Scientist: Which surface does this minibinder cover on human SET domain-containing protein 9, SETD9? Here are the sequences.

Target: MPGRLLRGLWQRWRRYKYRFVPWIALNLSHNPRTLRYVPEESKDKVISDEDVLGTLLKVFQALFLNDFNKQSEILSMLPESVKSKYQDLLAVEHQGVKLLENRHQQQSTFKPEEILYKTLGFSVAQATSSLISAGKGVFVTKGLVPKGAVVSMYPGTVYQKYEPIFFQSIGNPFIFRCLDGVLIDGNDKGISKVVYRSCNGRDRLGPLKMSDSTWLTSEIHNPLAVGQYVNNCSNDRAANVCYQEFDVPAVFPIELKQYLPNIAYSYDKQSPLRCVVLVALRDINQGEELFSNYYTIVS

Starting binder, 85 residues: KVRITIEGSMVDLKAITKIQQIIDRAHQIAESLGGESYNEIRYSGKTFTVKITVEGLSEEDAERFAEQIRKIAEQLGVKVEVTIE

Here is the predicted structure of the unmutated complex.
Amino acid sequence: MPGRLLRGLWQRWRRYKYRFVPWIALNLSHNPRTLRYVPEESKDKVISDEDVLGTLLKVFQALFLNDFNKQSEILSMLPESVKSKYQDLLAVEHQGVKLLENRHQQQSTFKPEEILYKTLGFSVAQATSSLISAGKGVFVTKGLVPKGAVVSMYPGTVYQKYEPIFFQSIGNPFIFRCLDGVLIDGNDKGISKVVYRSCNGRDRLGPLKMSDSTWLTSEIHNPLAVGQYVNNCSNDRAANVCYQEFDVPAVFPIELKQYLPNIAYSYDKQSPLRCVVLVALRDINQGEELFSNYYTIVS
Amino acid sequence: KVRITIEGSMVDLKAITKIQQIIDRAHQIAESLGGESYNEIRYSGKTFTVKITVEGLSEEDAERFAEQIRKIAEQLGVKVEVTIE
Repeated sequence: MPGRLLRGLWQRWRRYKYRFVPWIALNLSHNPRTLRYVPEESKDKVISDEDVLGTLLKVFQALFLNDFNKQSEILSMLPESVKSKYQDLLAVEHQGVKLLENRHQQQSTFKPEEILYKTLGFSVAQATSSLISAGKGVFVTKGLVPKGAVVSMYPGTVYQKYEPIFFQSIGNPFIFRCLDGVLIDGNDKGISKVVYRSCNGRDRLGPLKMSDSTWLTSEIHNPLAVGQYVNNCSNDRAANVCYQEFDVPAVFPIELKQYLPNIAYSYDKQSPLRCVVLVALRDINQGEELFSNYYTIVS
Repeated sequence: KVRITIEGSMVDLKAITKIQQIIDRAHQIAESLGGESYNEIRYSGKTFTVKITVEGLSEEDAERFAEQIRKIAEQLGVKVEVTIE
């Protein structure tokens, strides 16, 4: 038993050592916050994985249908089992185009934030934080967030355990460490941005994107994908959201993957895609800023 | 298309900072010229290889881009390999 355990630990250490050495060395002198780390108590999920999935599907379905006139090209390349879910809408869309020439109807789609409000009864957006030196924060802009609601998603490139992360980690305060060592790089700038785009381009199937890259831009299509800007709680600002890890199931609808703000760094299909959602710990009123509880690994 | 290759050691912390500056500048310049850039980073033992690919540049812009990157790398004392295909 001891020899088998020590061999396994030594092999894990060999895989990890080059992942951490330059990250630790280069970040220690520069930033007291180098890696977001959640408490062990985060294993206690506020809501079930089934509830998380149901919420994401509901929101993503609404976003997809809001932009349906652009989705017909994507549907045409997908299996009949997927297209059959939308047969009635495809027929209505074709009839609408034939009967009415309406440039204004094509331009009357709702903004993503309004779709979020219509779907969940609240909306969130990033804005200048109420904390003087924190930069951006995330606010409830409309409606009331009920306790247990999925409020946001932590975007970014997903690194499995033992995958090296190096240049992406230098001076990067948006790296989120999951409980099992999976990392999510939520930085929307620099090399992190380009790496995400590279992975997105790698996985694309023609016009079908297998992840959302718009969280990297000024016009985001998934309004939940602002979680990297949720600030840490303090003595004066209690946490009102928590992080909850969620693995995307194999049955996730392929046409809705375009709204997932996460993409795997390696093309290794052996592990499910990890996502992280933010879940409300209490009712959150309109105008409130979101605060989470995380630790930063600092030397 | 333009390809930049940079090799280095993970234990050479001074060179790493300079290589990061080259990476950042390359993507910024590519974007300003209307090009689309991609980045791959590979590790082998104590070494790493950064491969940057820029597509969508005219021959003239690709040559200008390559010269700008070579000049920045020379100023920082970093060896880069820049090829145009």

Colleague: It covers a largely hydrophobic patch formed by the target's Phe166, Phe167, Ile170, Ile191 and Val194, extending to Leu26, Ser198 and Tyr265. The binder meets it mainly with its first helix and its second and third strands. The structures and outcomes here are all computed predictions, with no experimental measurements behind them.

Scientist: The first round makes two substitutions in the binder's first helix, Q20F and H27Y. How does that fare?

Colleague: It ranks far lower than the start. Binder Gln20 lies against target Phe167 and Ile170, and binder His27 against target Val194. With larger aromatic side chains at both positions, the binder cannot be placed reliably. Crowding is possible, but neither substitution can be blamed alone. The start remains the parent, the best design so far, on which the next round builds.

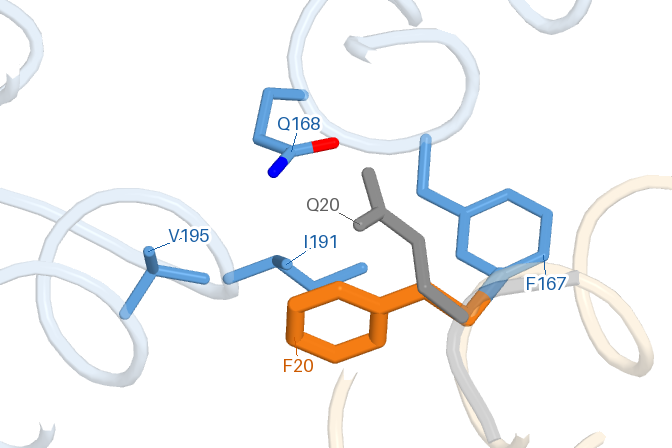
Q20F near target Phe167, Gln168, Ile191 and Val195, with the old binder laid onto the new pose, the old side chain gray, the new one orange and target residues blue. These views use one predicted model apiece and draw its polar contacts as dashes; the text goes by what most predictions agree on, which may be fewer bonds.

Scientist: What about I16F, H27T and G45V together?

Colleague: Predicted binding is much weaker, so the parent stays. Its helix residue Ile16 sits against target Leu26, Phe166 and Phe167, its His27 meets target Val194, and its loop residue Gly45 just grazes target Tyr18. The variant's position on the target is uncertain, so contacts cannot tell us whether the bulkier phenylalanine, the shorter threonine or a stiffer loop matters most.

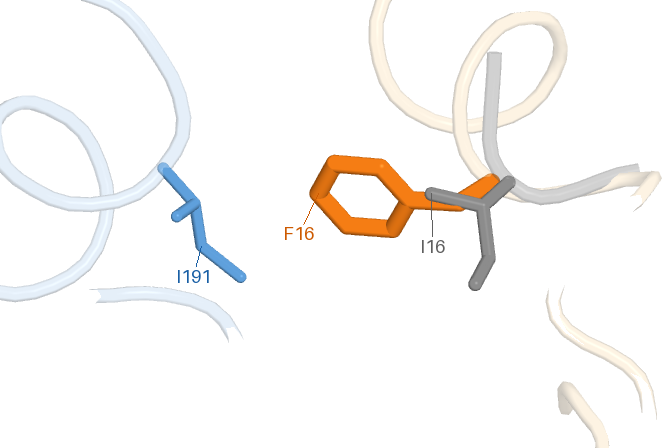
I16F and target Ile191, with the old binder superimposed on the new pose.

Scientist: And T17M with I23V, both in the first helix?

Colleague: The predicted effect is negative, and neither is kept. Binder Thr17 only brushes target Leu26, whereas binder Ile23 rests against target Phe167 and Ile191. Valine is one carbon smaller and may leave a gap there, but that is only an inference, since the substitutions come together and no dependable complex emerges.

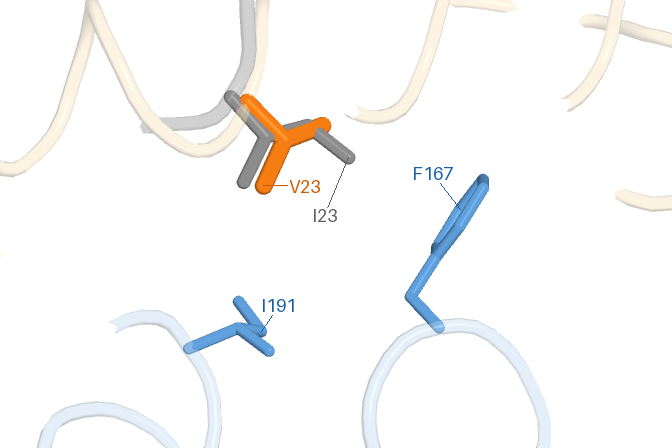
I23V beside target Phe167 and Ile191.

Scientist: How does the combination of I16M, Q20R and S37V do?

Colleague: It ranks higher and becomes the parent. Binder Met16 keeps the contact with target Phe166, though not isoleucine's contacts with Leu26 and Phe167. Binder Arg20 lies along target Phe167, as glutamine does, and adds hydrogen bonds to the backbone of Phe167 and Ile170. On the binder's second strand, Ser37 scarcely reaches target Val194 and Arg197, while Val37 settles against Val194.

Elsewhere, binder Glu31 gains a salt bridge to target Arg197, and binder His27 picks up a contact with target Ile191 as binder Asn39 loses one. The hydrogen bonds and the nonpolar valine plausibly help, but this round cannot divide the credit.

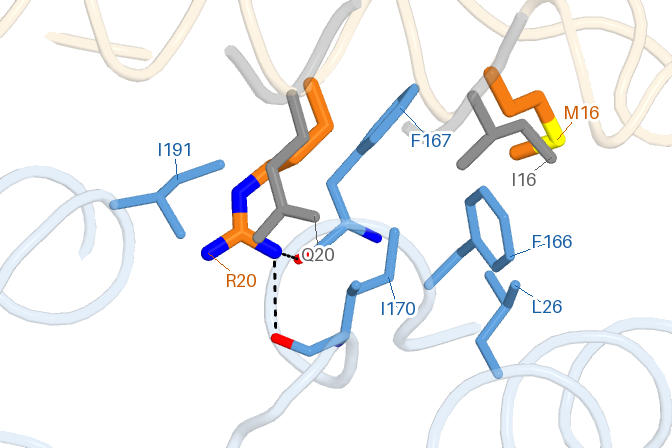
Q20R and I16M with target Leu26, Phe166, Phe167, Ile170 and Ile191.

Scientist: What does N39T do on the second strand?

Colleague: It makes predicted binding far weaker and is dropped. Binder Asn39 has a backbone hydrogen bond to target Ser198. Threonine could in principle keep that bond, and it generally suits strands, yet the variant has no trustworthy placement. The contacts do not explain this result.

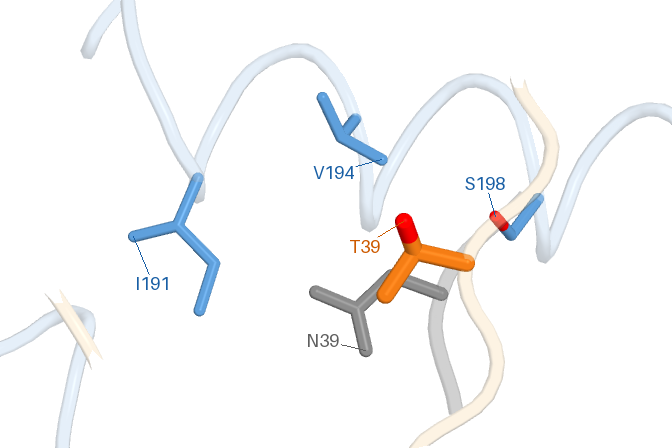
N39T near target Ile191, Val194 and Ser198.

Scientist: Further along that strand, how about Y43D?

Colleague: That ranks far below the parent. Binder Tyr43 leans against target Pro164 and Phe166, and hydrogen bonds to Gln168 and the backbone of Phe166 and Phe167. With aspartate, the binding arrangement is unresolved. It probably suffers from losing the ring and bringing a charge next to a nonpolar surface. Tyrosine stays.

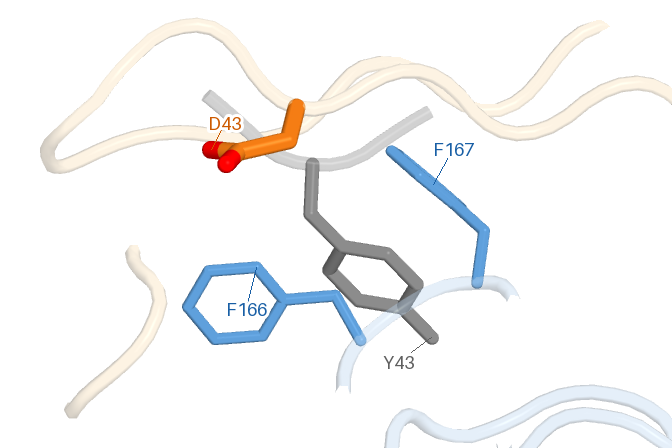
Y43D with target Phe166 and Phe167, the old binder overlaid on the new pose.

Scientist: Back in the helix, what happens with R20T?

Colleague: The predicted effect is strongly negative. Binder Arg20 offers a long stem to target Phe167 and hydrogen bonds to the backbone of Phe167 and Ile170. The variant cannot be positioned with confidence, but a short, branched threonine seems unlikely to do both jobs, and it is less favorable in a helix. Arginine is retained.

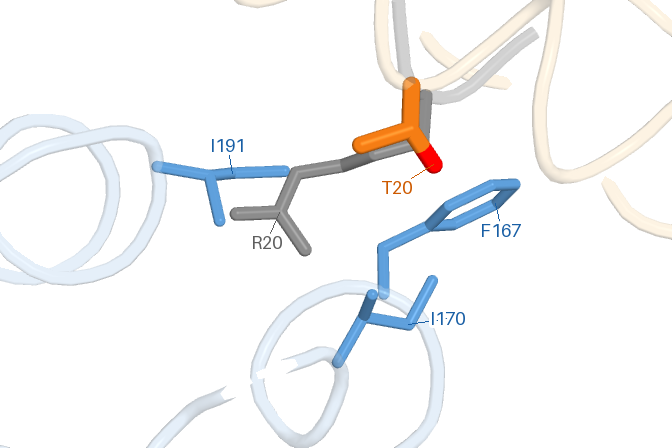
R20T alongside target Phe167, Ile170 and Ile191.

Scientist: And I41L, on the second strand?

Colleague: It ranks much lower, leaving the parent unchanged. Binder Ile41 touches target Phe167 and makes a backbone hydrogen bond to target Tyr265, while the leucine variant has no reliable fit. The two side chains are the same size, so shape may matter here. Isoleucine branches closer to the backbone, which also tends to favor a strand.

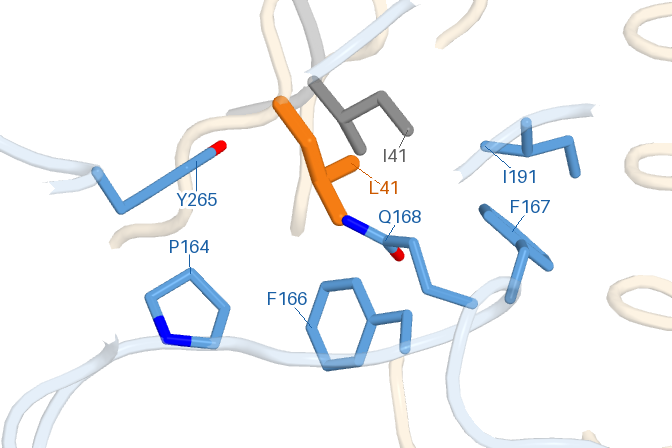
I41L among target Pro164, Phe166, Phe167, Gln168, Ile191 and Tyr265.

Scientist: The next round combines M16I, V37S and I41P. What is the outcome?

Colleague: Much weaker predicted binding, and none is carried forward. The first two restore starting residues where binder Met16 meets target Phe166 and binder Val37 meets target Val194. The third puts proline, which lacks a backbone amide hydrogen, where the binder meets target Phe167 and bonds to Tyr265. That could disrupt the strand, but the new complex is uncertain, and proline's effect cannot be separated from the reversions.

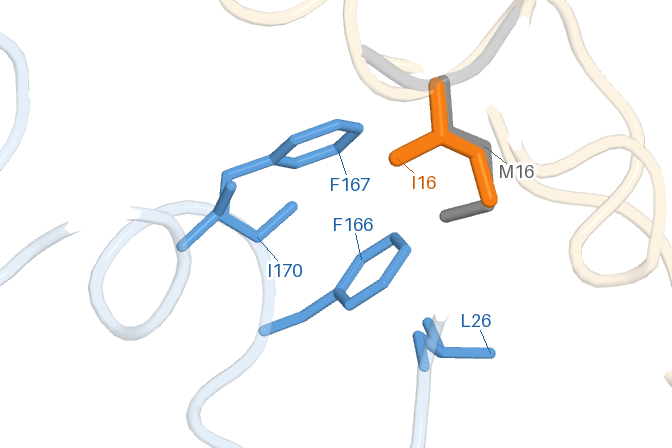
M16I near target Leu26, Phe166, Phe167 and Ile170, with the old binder aligned to the new pose.

Scientist: How does N39I compare with the parent?

Colleague: Predicted binding is stronger, and this becomes the new parent. Binder Ile39 keeps asparagine's backbone hydrogen bond to target Ser198 and adds contacts with target Ile191, Val194 and Val195. Binder His27 meanwhile trades target Ile191 for Gly190. Threonine also branches near the backbone and fares poorly here, so the gain probably comes from isoleucine's larger, wholly nonpolar side chain filling this hydrophobic spot.

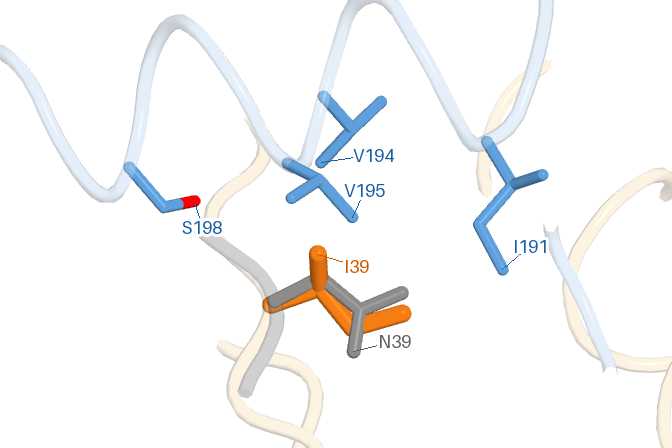
N39I with target Ile191, Val194, Val195 and Ser198.

Scientist: What about M16W in the helix?

Colleague: The ranking is essentially unchanged, so methionine stays. In the current parent, Met16 touches target Phe166 and Phe167, whereas Trp16 touches target Pro22 and Phe166. Binder Tyr43 also gains a hydrogen bond to the backbone of target Phe166. There seems to be room for a large ring, with the gains and losses roughly cancelling.

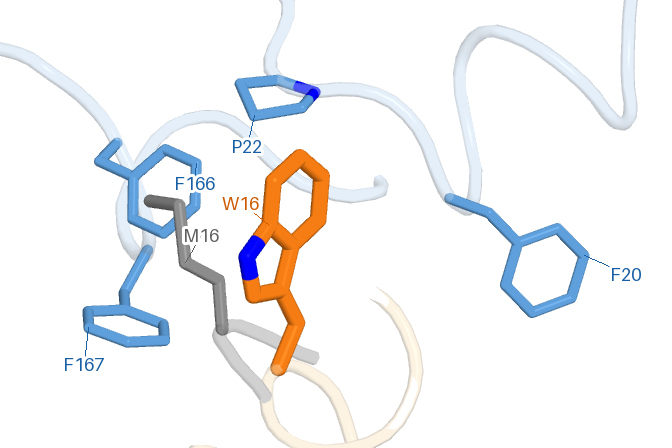
M16W beside target Phe20, Pro22, Phe166 and Phe167.

Scientist: And H27W, further along the same helix?

Colleague: It has a large negative predicted effect and is not kept. Binder His27 contacts target Gly190 and Val194, but Trp27 retains only Gly190. The binder also picks up contacts with target Tyr18, through backbone hydrogen bonds from its Met10 and Val11 and packing from its Leu13. This suggests that the bulky ring fits poorly and shifts how the binder sits.

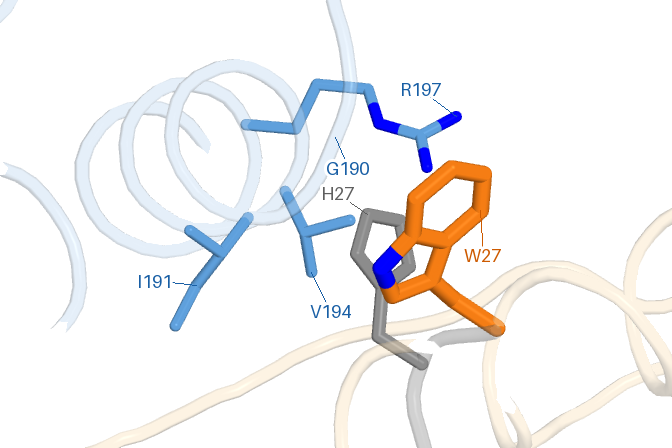
H27W near target Gly190, Ile191, Val194 and Arg197.

Scientist: What does H27I give?

Colleague: It ranks far higher and takes over as the parent. Where histidine meets target Gly190 and Val194, binder Ile27 nestles against target Ile191 and Val194, which binder Ile39 also touches. A compact aliphatic side chain probably matches this nonpolar surface better than polar histidine or broad tryptophan.

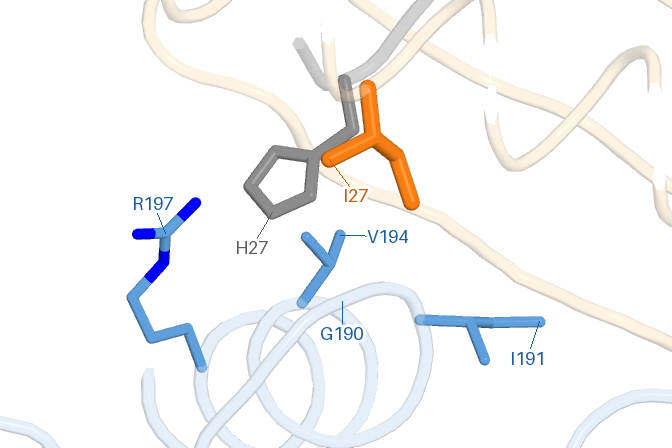
H27I near target Gly190, Ile191, Val194 and Arg197.

Scientist: How do I19W, R20N and Y38N fare together?

Colleague: Predicted binding is weaker, so the parent stands. In the binder's helix, Trp19 touches target Phe167 just as Ile19 does. Binder Asn20 still meets target Phe167 and Ile170 but lacks arginine's hydrogen bonds to their backbone. On the second strand, binder Asn38 replaces tyrosine's packing against target Ser198 with a hydrogen bond.

Binder Ile41 also exchanges target Phe167 for Ile191, and binder Tyr43 gains a hydrogen bond to the backbone of target Phe166. Losing arginine's bonds is a plausible cost, consistent with R20T, but the three substitutions are not separated here.

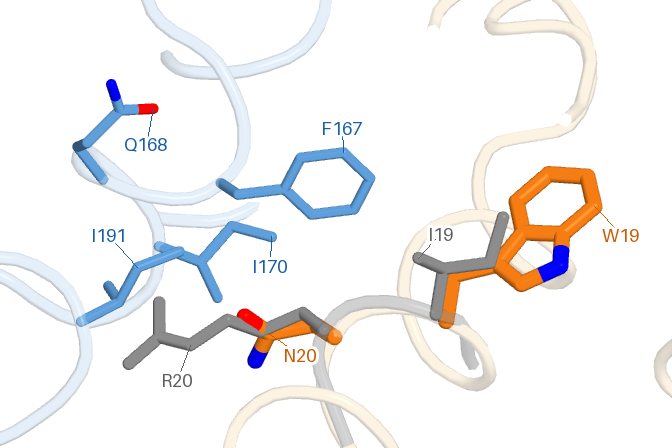
R20N and I19W with target Phe167, Gln168, Ile170 and Ile191.

Scientist: Which design is best overall?

Colleague: The one carrying I16M, Q20R, H27I, S37V and N39I. It ranks far higher than the start, and its interface is predicted with confidence.

Its sequence is: KVRITIEGSMVDLKAMTKIRQIIDRAIQIAESLGGEVYIEIRYSGKTFTVKITVEGLSEEDAERFAEQIRKIAEQLGVKVEVTIE

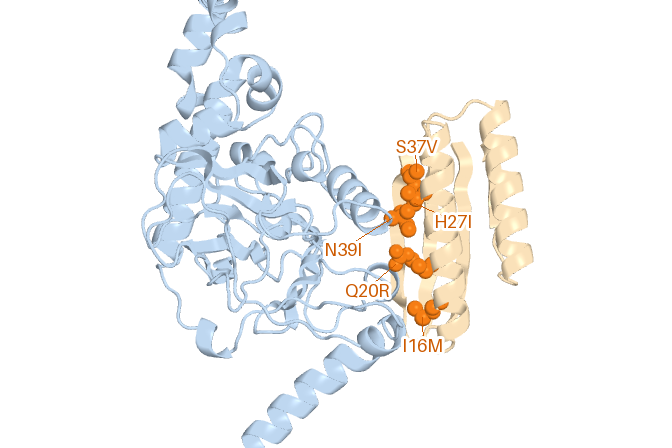
The whole final complex, with the target pale blue, the binder pale orange and side chains that differ from the start shown as orange spheres.

Scientist: So what does this target want from a binder?

Colleague: The predictions favor nonpolar cover over two neighboring areas. Around target Phe166 and Phe167, that comes from binder Met10, Met16, Ile19, Ile23, Ile41, Tyr43, Phe48 and Val50. Over target Ile191, Val194 and Val195, they favor branched aliphatic side chains: binder Ile27 and Ile39, each supported by a single substitution, and Val37, supported only as part of a group.

Polar contacts complete the modelled interface. Binder Arg20 reaches the target backbone at Phe167 and Ile170, binder Glu31 pairs with target Lys193 and Arg197, and binder Ile39 and Ile41 make backbone hydrogen bonds to target Ser198 and Tyr265, respectively.

On the binder, the predictions argue against threonine at 20 or 39, tryptophan at 27, aspartate in place of the ring at 43, and even leucine at 41. Position 16 tolerates tryptophan without benefit. Overall, they favor side chains shaped to each hydrophobic spot over added bulk, with the hydrogen bonds of Arg20 and the second strand preserved.